Target, a Fido domain-containing protein from Pseudomonadota: MQVVSGRIDRPNVHFEAPPRTVLEDELDQFAEWFNTSRTDAIVDPLLRAAITHLWFVTLHPLDDGNGRITRLLTDLALAQADKQSVRFYAMSVGIMANRKSYYEILEQTQKGDLDITEWIVWFCKVLNETFADVLNEIELTIQKTNYWRKVDQTKLSSEQTKVLNRLLDGDFPEGINTSQYHKLSKVSKPTATRHLAYLVEIGCLKRTDAGGRSTRYVLNTA

Starting binder, an 89-residue minibinder: QKKKVTVDLTLNFEYNGKTGVITATVTYDADENGSMNMREFVAIMMEFYRRLKEFVLENADDDDDEDEIDLFIDKQLFKAALALLDQVQ

Backbone model:
Amino acid sequence: MQVVSGRIDRPNVHFEAPPRTVLEDELDQFAEWFNTSRTDAIVDPLLRAAITHLWFVTLHPLDDGNGRITRLLTDLALAQADKQSVRFYAMSVGIMANRKSYYEILEQTQKGDLDITEWIVWFCKVLNETFADVLNEIELTIQKTNYWRKVDQTKLSSEQTKVLNRLLDGDFPEGINTSQYHKLSKVSKPTATRHLAYLVEIGCLKRTDAGGRSTRYVLNTA
Amino acid sequence: QKKKVTVDLTLNFEYNGKTGVITATVTYDADENGSMNMREFVAIMMEFYRRLKEFVLENADDDDDEDEIDLFIDKQLFKAALALLDQVQ
């Protein structure tokens, strides 16, 4: 099997995989490990996913699609360990967001000795960050949908709706004050004060109990 | 002695407001546990990839993000792989 790149009429050979008979034996070894490690209680599932990725991408058994199948097998290993559907394809997202460091850690690991510790640390860090981002986005979407089901939008101006959507998107996590409302909505400060007071009156916002400088308002999710 | 197993797969998806369907009848040699050979699995997934790529090329806009295209294809292949493994498992 050969890795080929370039134009269709003029392929370049950048890397040549082992001869077919050797590659078939190595692929069989990978496949046996992949299947038996699924149910081996000693093998940590995250470690299994990280090893799956490194082993298959290094083996490079296909003419085309090695990166894509590697990502597929990695996400399958993760799904086999966890029944939560939100985690499928998370490593693909993580790699796309961290493309430069991905190729750097792969090259370092493939050229190094048998110690793959730094690869595993990188893999787990990227996976954790990606899961946190995906779960947060799903939570925000659910919260936004539930909020607007309970709120009568016909009582709101477009400026008030715009600001509420920004709060629902997670902006101003400590609450919004009159100055921030003024700047975001582009209404005057007296109008911003009236808008915020009205939004509290009709139950869209509530004042925080901050004994400080300026009053802040947060979403009223009750 | 190996035995042949046949499964039917349907993958439904949407890209740029266009719906797509890939249907396949997959025949493979089951091992003693009923499991699919890795080579057969990869070959089937590469065929799904080929068809998904064709669909995306037919429906892509000039300004589509290549990373978003790659993630879309990865997601559909993952769904197809889960469906296939659920039937052979």
């Amino acid at each position: 099997m050969q890795v080929v790149s370039g134009r269709i009429d003029r392929p370049n050979v950048h890397f040549e995989a082992p001869p077919r008979t050797v590659l078939e034996d190595e692929l069989d070894q990978f496949a046996e490990w992949f299947n038996t490690s699924r149910t081996d209680a000693i093998v940590d599932p995250l470690l299994r996913a990280a090893i799956t990725h490194l082993w298959f991408v290094t083996l490079h058994p296909l003419d085309d699609g090695n990166g894509r199948i590697t990502r597929l097998l990695t996400d399958l290993a993760l799904a086999q360990a966890d029944k939560q559907s939100v985690r499928f394809y998370a490593m693909s997202v993580g790699i796309m967001a961290n493309r430069k460091s991905y190729y750097e850690i792969l090259e370092q690991t493939q050229k190094g000795d048998l110690d793959i510790t730094e690869w595993i640390v990188w893999f787990c860090k990227v996976l954790n960050e990606t899961f946190a981002d995906v779960l947060n986005e799903i939570e925000l979407t659910i919260q936004k949908t539930n909020y607007w089901r309970k709120v009568d939008q016909t009582k709101l101006s477009s400026e008030q709706t715009k600001v509420l959507n920004r709060l629902l998107d997670g902006d101003f996590p400590e609450g919004i004050n009159t100055s921030q409302y003024h700047k975001l909505s582009k209404v005057s400060k007296p109008t911003a004060t009236r808008h915020l007071a009205y939004l509290v009156e009709i139950g869209c916002l509530k004042r925080t109990d901050a004994g400080g400088r300026s009053t802040r308002y947060v979403l009223n999710t009750a | 002695q190996k035995k042949k197993v046949t499964v039917d797969l349907t993958l439904n998806f949407e890209y740029n407001g266009k719906t797509g369907v890939i249907t396949a009848t997959v025949t493979y040699d089951a091992d003693e546990n009923g499991s699919m050979n890795m080579r057969e699995f990869v070959a089937i997934m590469m065929e799904f990839y080929r068809r998904l790529k064709e669909f995306v090329l037919e429906n892509a806009d000039d300004d589509d993000d290549e990373d978003e295209i790659d993630l879309f294809i990865d997601k559909q292949l993952f769904k197809a792989a889960l469906a296939l493994l659920d039937q052979v498992q």

The site is largely helical. The target offers a nonpolar surface that includes Phe30, Phe34, Ile69, Leu72 and Leu76, along with the charged Arg68, Arg71 and Asp75, a loop carrying Arg87, Phe88 and Tyr89, and a helix running from Ser92 to Arg99. The binder meets it with two helices, the first bearing residues such as Met38, Phe41 and Met46, the second Asp70, Leu71, Asp74 and Phe78. All structures and outcomes here are computed predictions, not measurements. Each step modifies the current lead, initially the starting binder, and is compared with it.

Step 1 combines Asp70→Ser, Phe78→Met and Gln89→Tyr, and predicted binding is much weaker. In the lead's second helix, Asp70 forms a salt bridge with target Arg68, while Phe78 lies among target Leu72, Asp75, Leu76, Ala79 and Phe88. Gln89, at the binder's end, only grazes target Arg38. The variant cannot be placed reliably, so its contacts are unknown. Losing a charge pair and an aromatic ring together is a plausible cause.

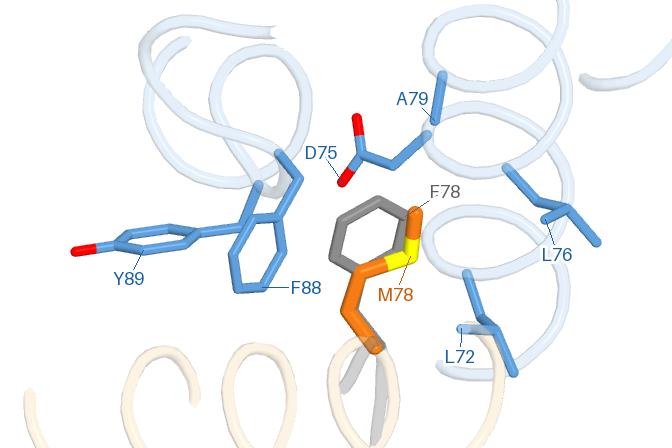
Phe78→Met near target Leu72, Leu76 and Phe88, with the old side chain in gray, the new one in orange and target residues in blue. Throughout, dashed lines are the polar contacts of just the one model drawn; the discussion ignores those that don't recur across predictions.

Step 2 makes Phe78→Tyr alone, which underperforms in silico. The ring still lies against target Leu72, Asp75, Leu76 and Phe88, but exchanges Ala79 for Arg87. The added hydroxyl gains no hydrogen bond, which suggests that it is a poor fit for this mostly nonpolar pocket.

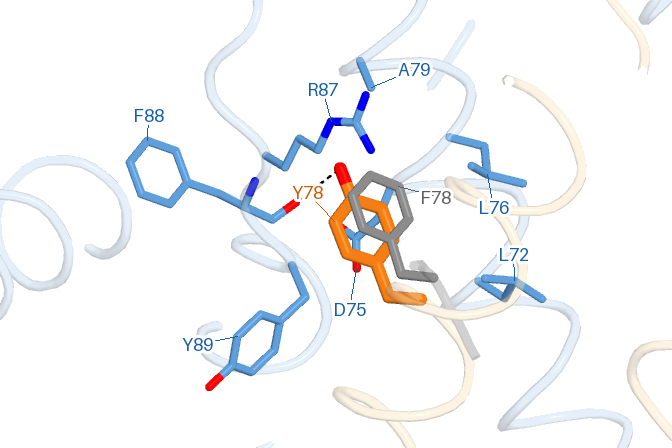
Phe78→Tyr among target Leu72, Leu76, Ala79, Arg87 and Phe88.

In step 3, Asp70→Trp, Leu71→Ile and Phe78→Ile are together predicted to be severely damaging. Trp70 rests on target Arg68 but cannot form the salt bridge. Leu71 covers target Ser92, Val93 and Met96, whereas Ile71 hardly reaches Met96, and Ile78 contacts only target Leu72 and Tyr89. Isoleucine is hydrophobic but branches close to the backbone, so shape may matter here, although the three effects cannot be separated.

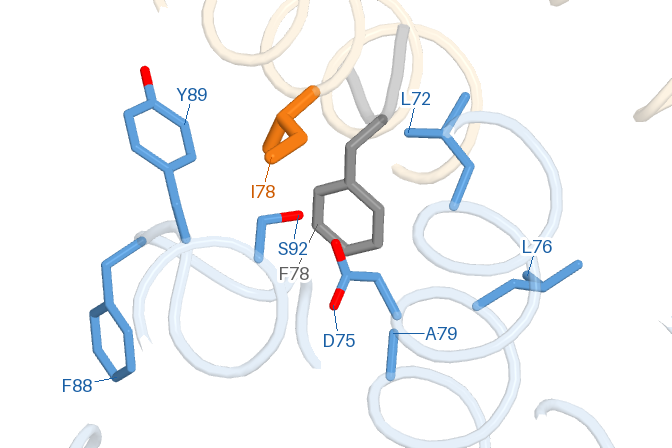
Phe78→Ile with target Leu72, Leu76, Phe88 and Tyr89.

Step 4 introduces Met46→Gln, Phe78→Arg and Leu85→Val, and the predicted effect is negative. In the first helix, Gln46 keeps target Leu62 but loses methionine's contacts with Gly65 and Ile69. Arg78 merely brushes its neighbours, forming no salt bridge with target Asp75, and the shorter Val85 scarcely reaches target Leu76. The binder shifts, and its Leu71 leaves target Met96. Thinner nonpolar packing at several points probably contributes.

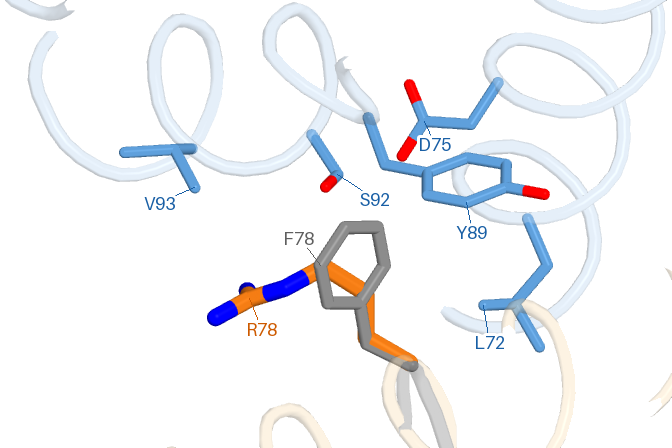
Phe78→Arg near target Leu72, Asp75 and Tyr89, with the old binder laid onto the new pose.

With Arg39→Asp in step 5, predicted binding is stronger. Arg39, in the first helix, has a salt bridge with target Asp28 and a hydrogen bond to the backbone of target Glu24. Asp39 gives up both and sits against target Leu23. These contacts do not explain the gain, though they show that a modelled salt bridge can be dispensable. The variant becomes the current lead.

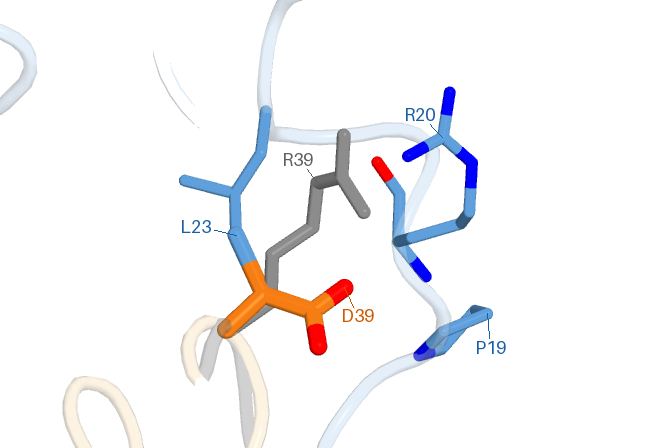
Arg39→Asp near target Pro19, Arg20 and Leu23, with the old binder laid onto the new pose.

Step 6 brings Ile44→Thr, Phe55→Trp and Leu71→Ala, and the design is far less likely to bind, by the model. Thr44 loses a marginal contact with target Phe15, and neither residue at position 55 engages the target consistently. Ala71 retains target Met96 but no longer covers Ser92 or Val93, and the pose moves. Shortening Leu71 is the most visible loss, but the two first-helix changes could also disturb the binder's own fold.

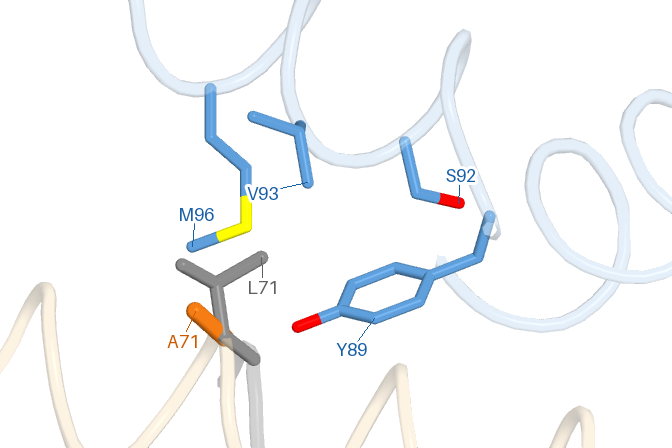
Leu71→Ala facing target Tyr89, Ser92, Val93 and Met96.

Glu47→Leu, in step 7, is predicted to be tolerated. In the current lead, this first-helix glutamate lies against target Phe15. The leucine finds no lasting partner, and the binder repositions. The contact appears to matter little, and with no gain the lead keeps Glu47.

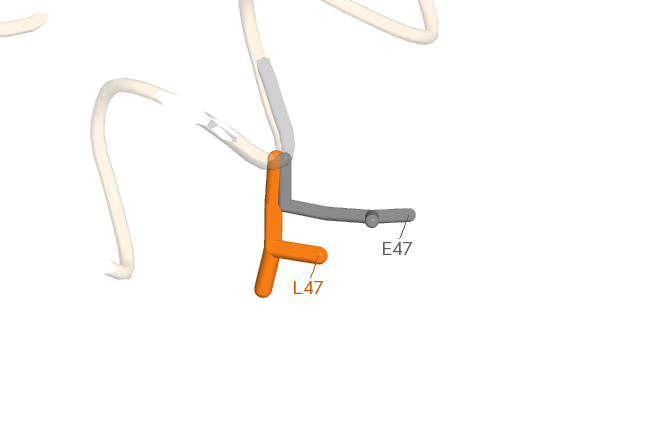
Glu47→Leu with the old binder laid onto the new pose and no target residue close enough to be drawn.

Step 8 is Met38→Leu, for which predicted binding is weaker. From the first helix, Met38 reaches target Phe30, Ala31, Phe34 and Leu73, while leucine keeps only Phe30 and Ala31. The pose shifts, and binder Phe41 loses target Leu76. In this lead, the longer, more flexible methionine seems to fill the hydrophobic patch better.

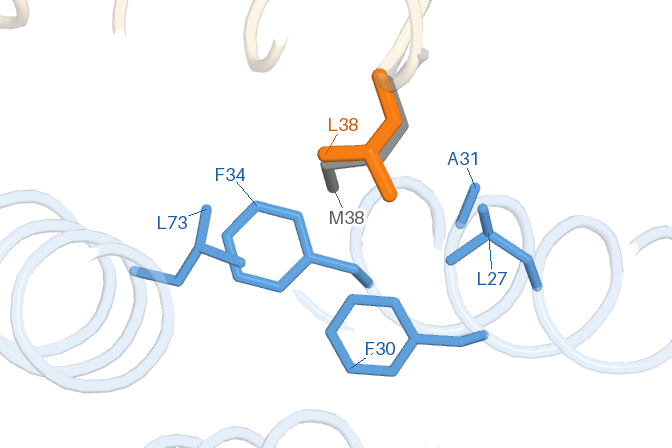
Met38→Leu beside target Phe30, Ala31, Phe34 and Leu73.

The step 9 set, Glu54→Asp, Glu58→Gln and Phe78→His, underperforms in silico. The shorter Asp54 loses glutamate's salt bridge with target Arg10, and position 58 stays clear of the target. In an altered pose, His78 hydrogen-bonds to target Asp75 but lets go of Leu72, Leu76, Ala79, Arg87 and Phe88. A small polar ring probably cannot replace that packing, though the lost salt bridge may share the blame.

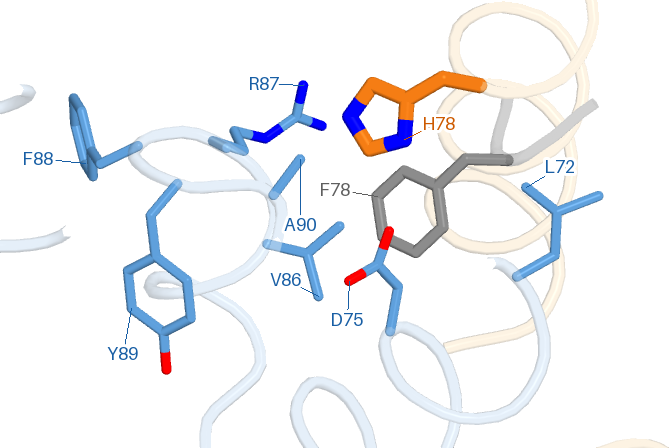
Phe78→His with target Leu72, Asp75, Arg87 and Phe88.

For Thr25→Tyr, Asp39→Phe and Leu82→Gln in step 10, the predicted effect is negative. On a binder strand, Tyr25 preserves backbone pairing with target Val13 and Phe15 and trades a hydrogen bond with Asn12 for contacts with His14. Phe39 extends from target Leu23 to Leu27 and Asp28, and Gln82 moves from target Arg87 to Leu76. Elsewhere, binder Phe41 loses target Leu72, and binder Lys2 approaches the similarly charged target Arg20. These indirect changes may outweigh the added packing.

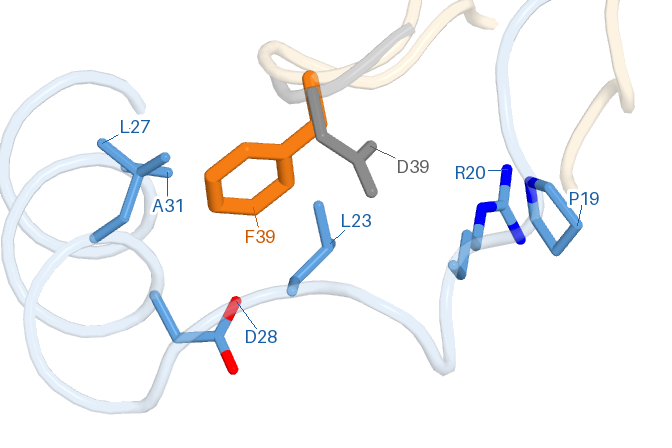
Asp39→Phe near target Leu23, Leu27 and Asp28.

Step 11 joins Glu47→Asp, Asp74→Gly and Leu77→Ile, a combination predicted to be highly damaging. In the lead, Asp74 bridges target Arg68 and Arg71 and hydrogen-bonds to Ser92, Leu77 rests on target Arg68, and Glu47 touches target Phe15. No dependable arrangement emerges for the variant. Glycine removes the carboxylate and tends to destabilize helices, making it the likeliest cause, although it is not tested alone.

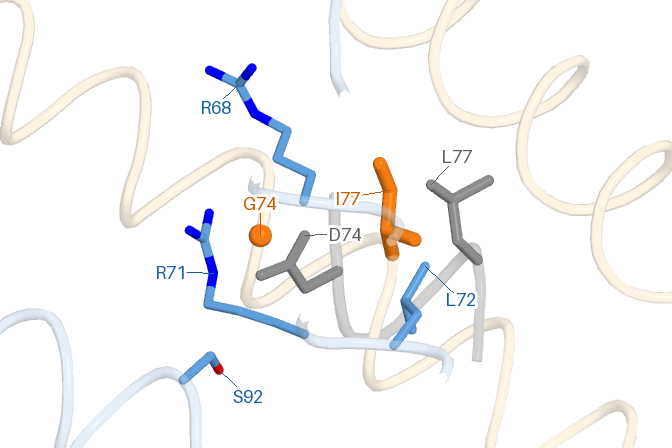
Asp74→Gly and Leu77→Ile with target Arg68, Arg71, Leu72 and Ser92.

Step 12 makes the single substitution Phe78→Lys, and predicted binding is much weaker. Lysine forms a salt bridge with target Asp75 and a hydrogen bond to the Tyr89 backbone, but abandons Leu72, Leu76, Ala79, Arg87 and Phe88. As the binder moves, its Lys75 also loses target Tyr89. Pairing with the pocket's acidic residue seems a poor exchange for burying a ring.

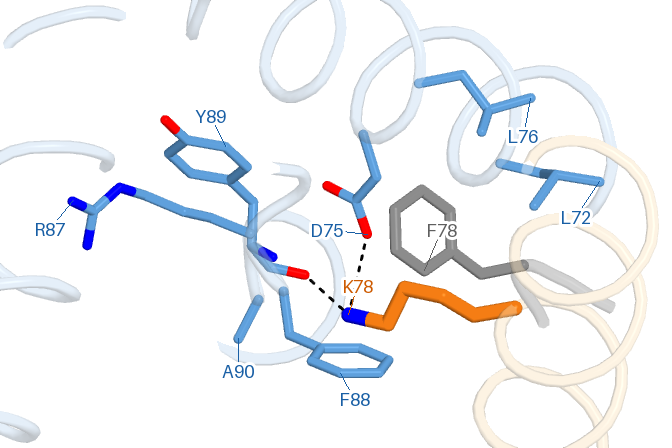
Phe78→Lys among target Leu72, Asp75, Leu76 and Tyr89.

Phe78→Asn, in step 13, leaves the design far less likely to bind, by the model. In a shifted pose, asparagine hydrogen-bonds to target Asp75 and the Phe88 backbone and still touches Phe88, but misses Leu72, Leu76, Ala79 and Arg87. As with lysine, new polar bonds apparently fail to repay the lost nonpolar surface.

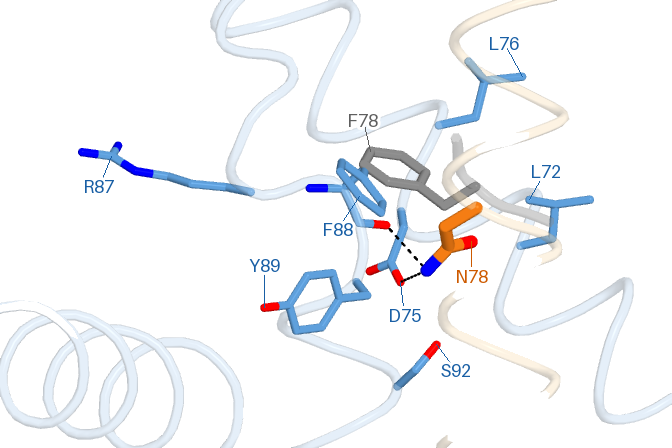
Phe78→Asn with target Leu72, Asp75, Leu76 and Phe88.

Step 14 combines Asn37→Ser, Leu82→Met and Leu85→Glu, and the result outperforms the lead in silico. Loop position 37 has no consistent target contact before or after. Late in the second helix, Met82 meets target Ala79 where leucine met Arg87, and Glu85 exchanges packing on target Leu76 for a salt bridge with Arg38. The pose adjusts, with binder Phe41 losing target Leu76 and binder Phe78 losing target Leu72. The new charge pair is a plausible benefit, but no substitution is isolated. All three pass into the current lead.

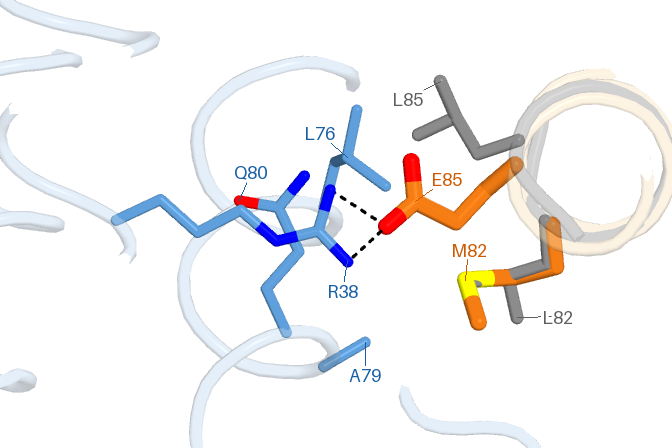
Leu85→Glu and Leu82→Met near target Arg38, Leu76, Ala79 and Gln80, with the old binder laid onto the new pose.

In step 15, Ser35→Tyr leaves predicted binding essentially unchanged. The loop serine has no regular target partner, whereas tyrosine reaches far enough to hydrogen-bond with target Arg38. A bond at the edge of the site may offer little over bonding to water. Ser35 stays.

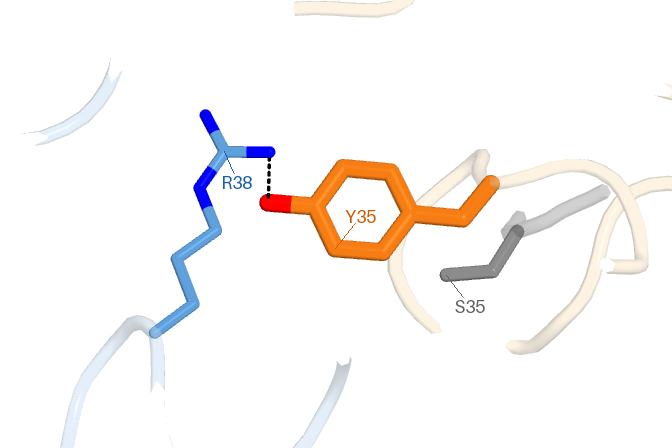
Ser35→Tyr beside target Arg38.

Step 16 applies Met38→Leu to the current lead, where it is predicted to be tolerated. Leucine again loses target Phe34, but this time holds Leu73 along with Phe30 and Ala31, and the pose is undisturbed. That may explain the difference from step 8, suggesting that the cost depends on how the rest of the binder sits. Met38 is retained.

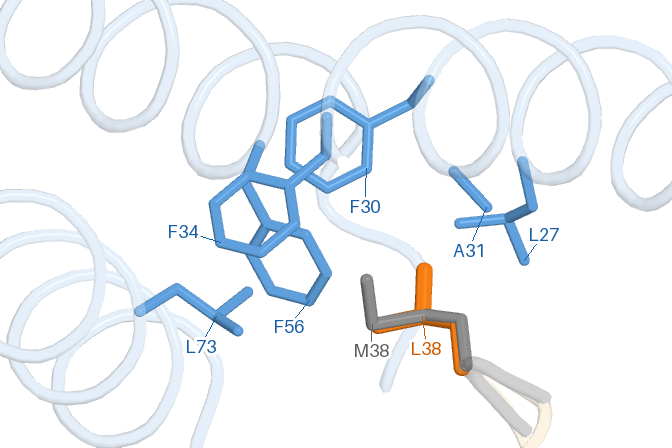
Met38→Leu among target Phe30, Ala31, Phe34 and Leu73.

Step 17 is Ile73→Phe, which is predicted to be advantageous. Both side chains lie against target Arg68 from the second helix, and the binder settles into a different pose. A flat ring can cover more of an arginine and attract its positive charge, although the unchanged partner leaves this explanation tentative. Phe73 is carried forward.

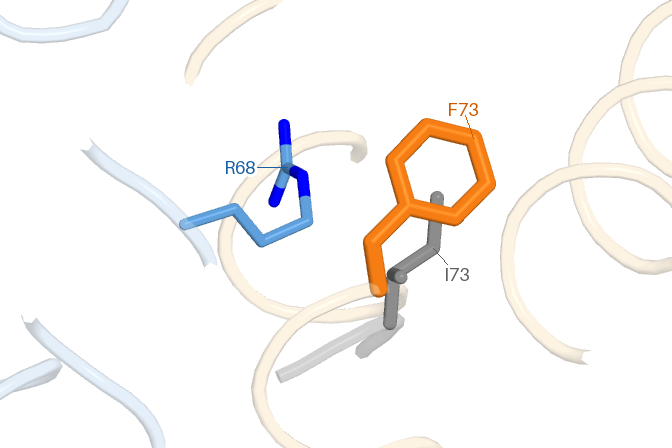
Ile73→Phe next to target Arg68.

The best design overall is the step 17 variant, carrying Asn37→Ser, Arg39→Asp, Ile73→Phe, Leu82→Met and Leu85→Glu. Its modelled interface is confident, and its predicted binding is much stronger than that of the starting binder.

Final binder: QKKKVTVDLTLNFEYNGKTGVITATVTYDADENGSMSMDEFVAIMMEFYRRLKEFVLENADDDDDEDEIDLFFDKQLFKAAMALEDQVQ

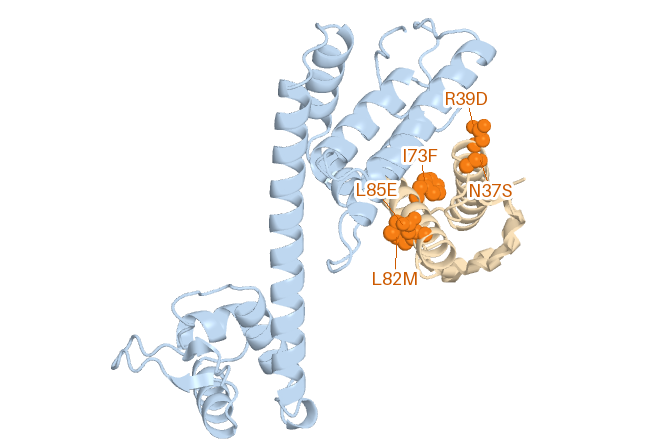
The whole final complex, with the target in pale blue, the binder in pale orange and side chains that differ from the start as orange spheres.

Against this target, the predictions favor a hydrophobic centre bordered by acidic side chains. Binder position 78 is best served by phenylalanine, which finishes against target Asp75, Ala79 and the Arg87–Tyr89 loop. Leu71 covers target Val93 and Met96, and Met38 fills the patch around target Phe30 and Phe34, with leucine tolerated there in only one setting. Binder Phe41, Val42, Met45 and Met46 supply further nonpolar packing across target Leu62, Ile69, Leu72, Leu73 and Leu76, though they are not tested individually.

Target Arg68 is a focal point, paired with binder Asp70 and Asp74 and flanked by Tyr49, Leu77 and Phe73, where a ring is preferred to isoleucine. Binder Asp74 also engages target Arg71 and Ser92, while binder Asp67, Glu85 and Asp86 pair with target Arg99, Arg38 and Arg87, respectively. At binder position 39, aspartate is favored over arginine, even though it ends up near the like charge of target Asp28.

The clearest thing to avoid is a polar or charged replacement for Phe78, even one that gains hydrogen bonds or a salt bridge. Removing the acids at binder positions 70 and 74, or shortening or reshaping Leu71, also looks unfavorable in the predictions, though that evidence comes only from combined substitutions.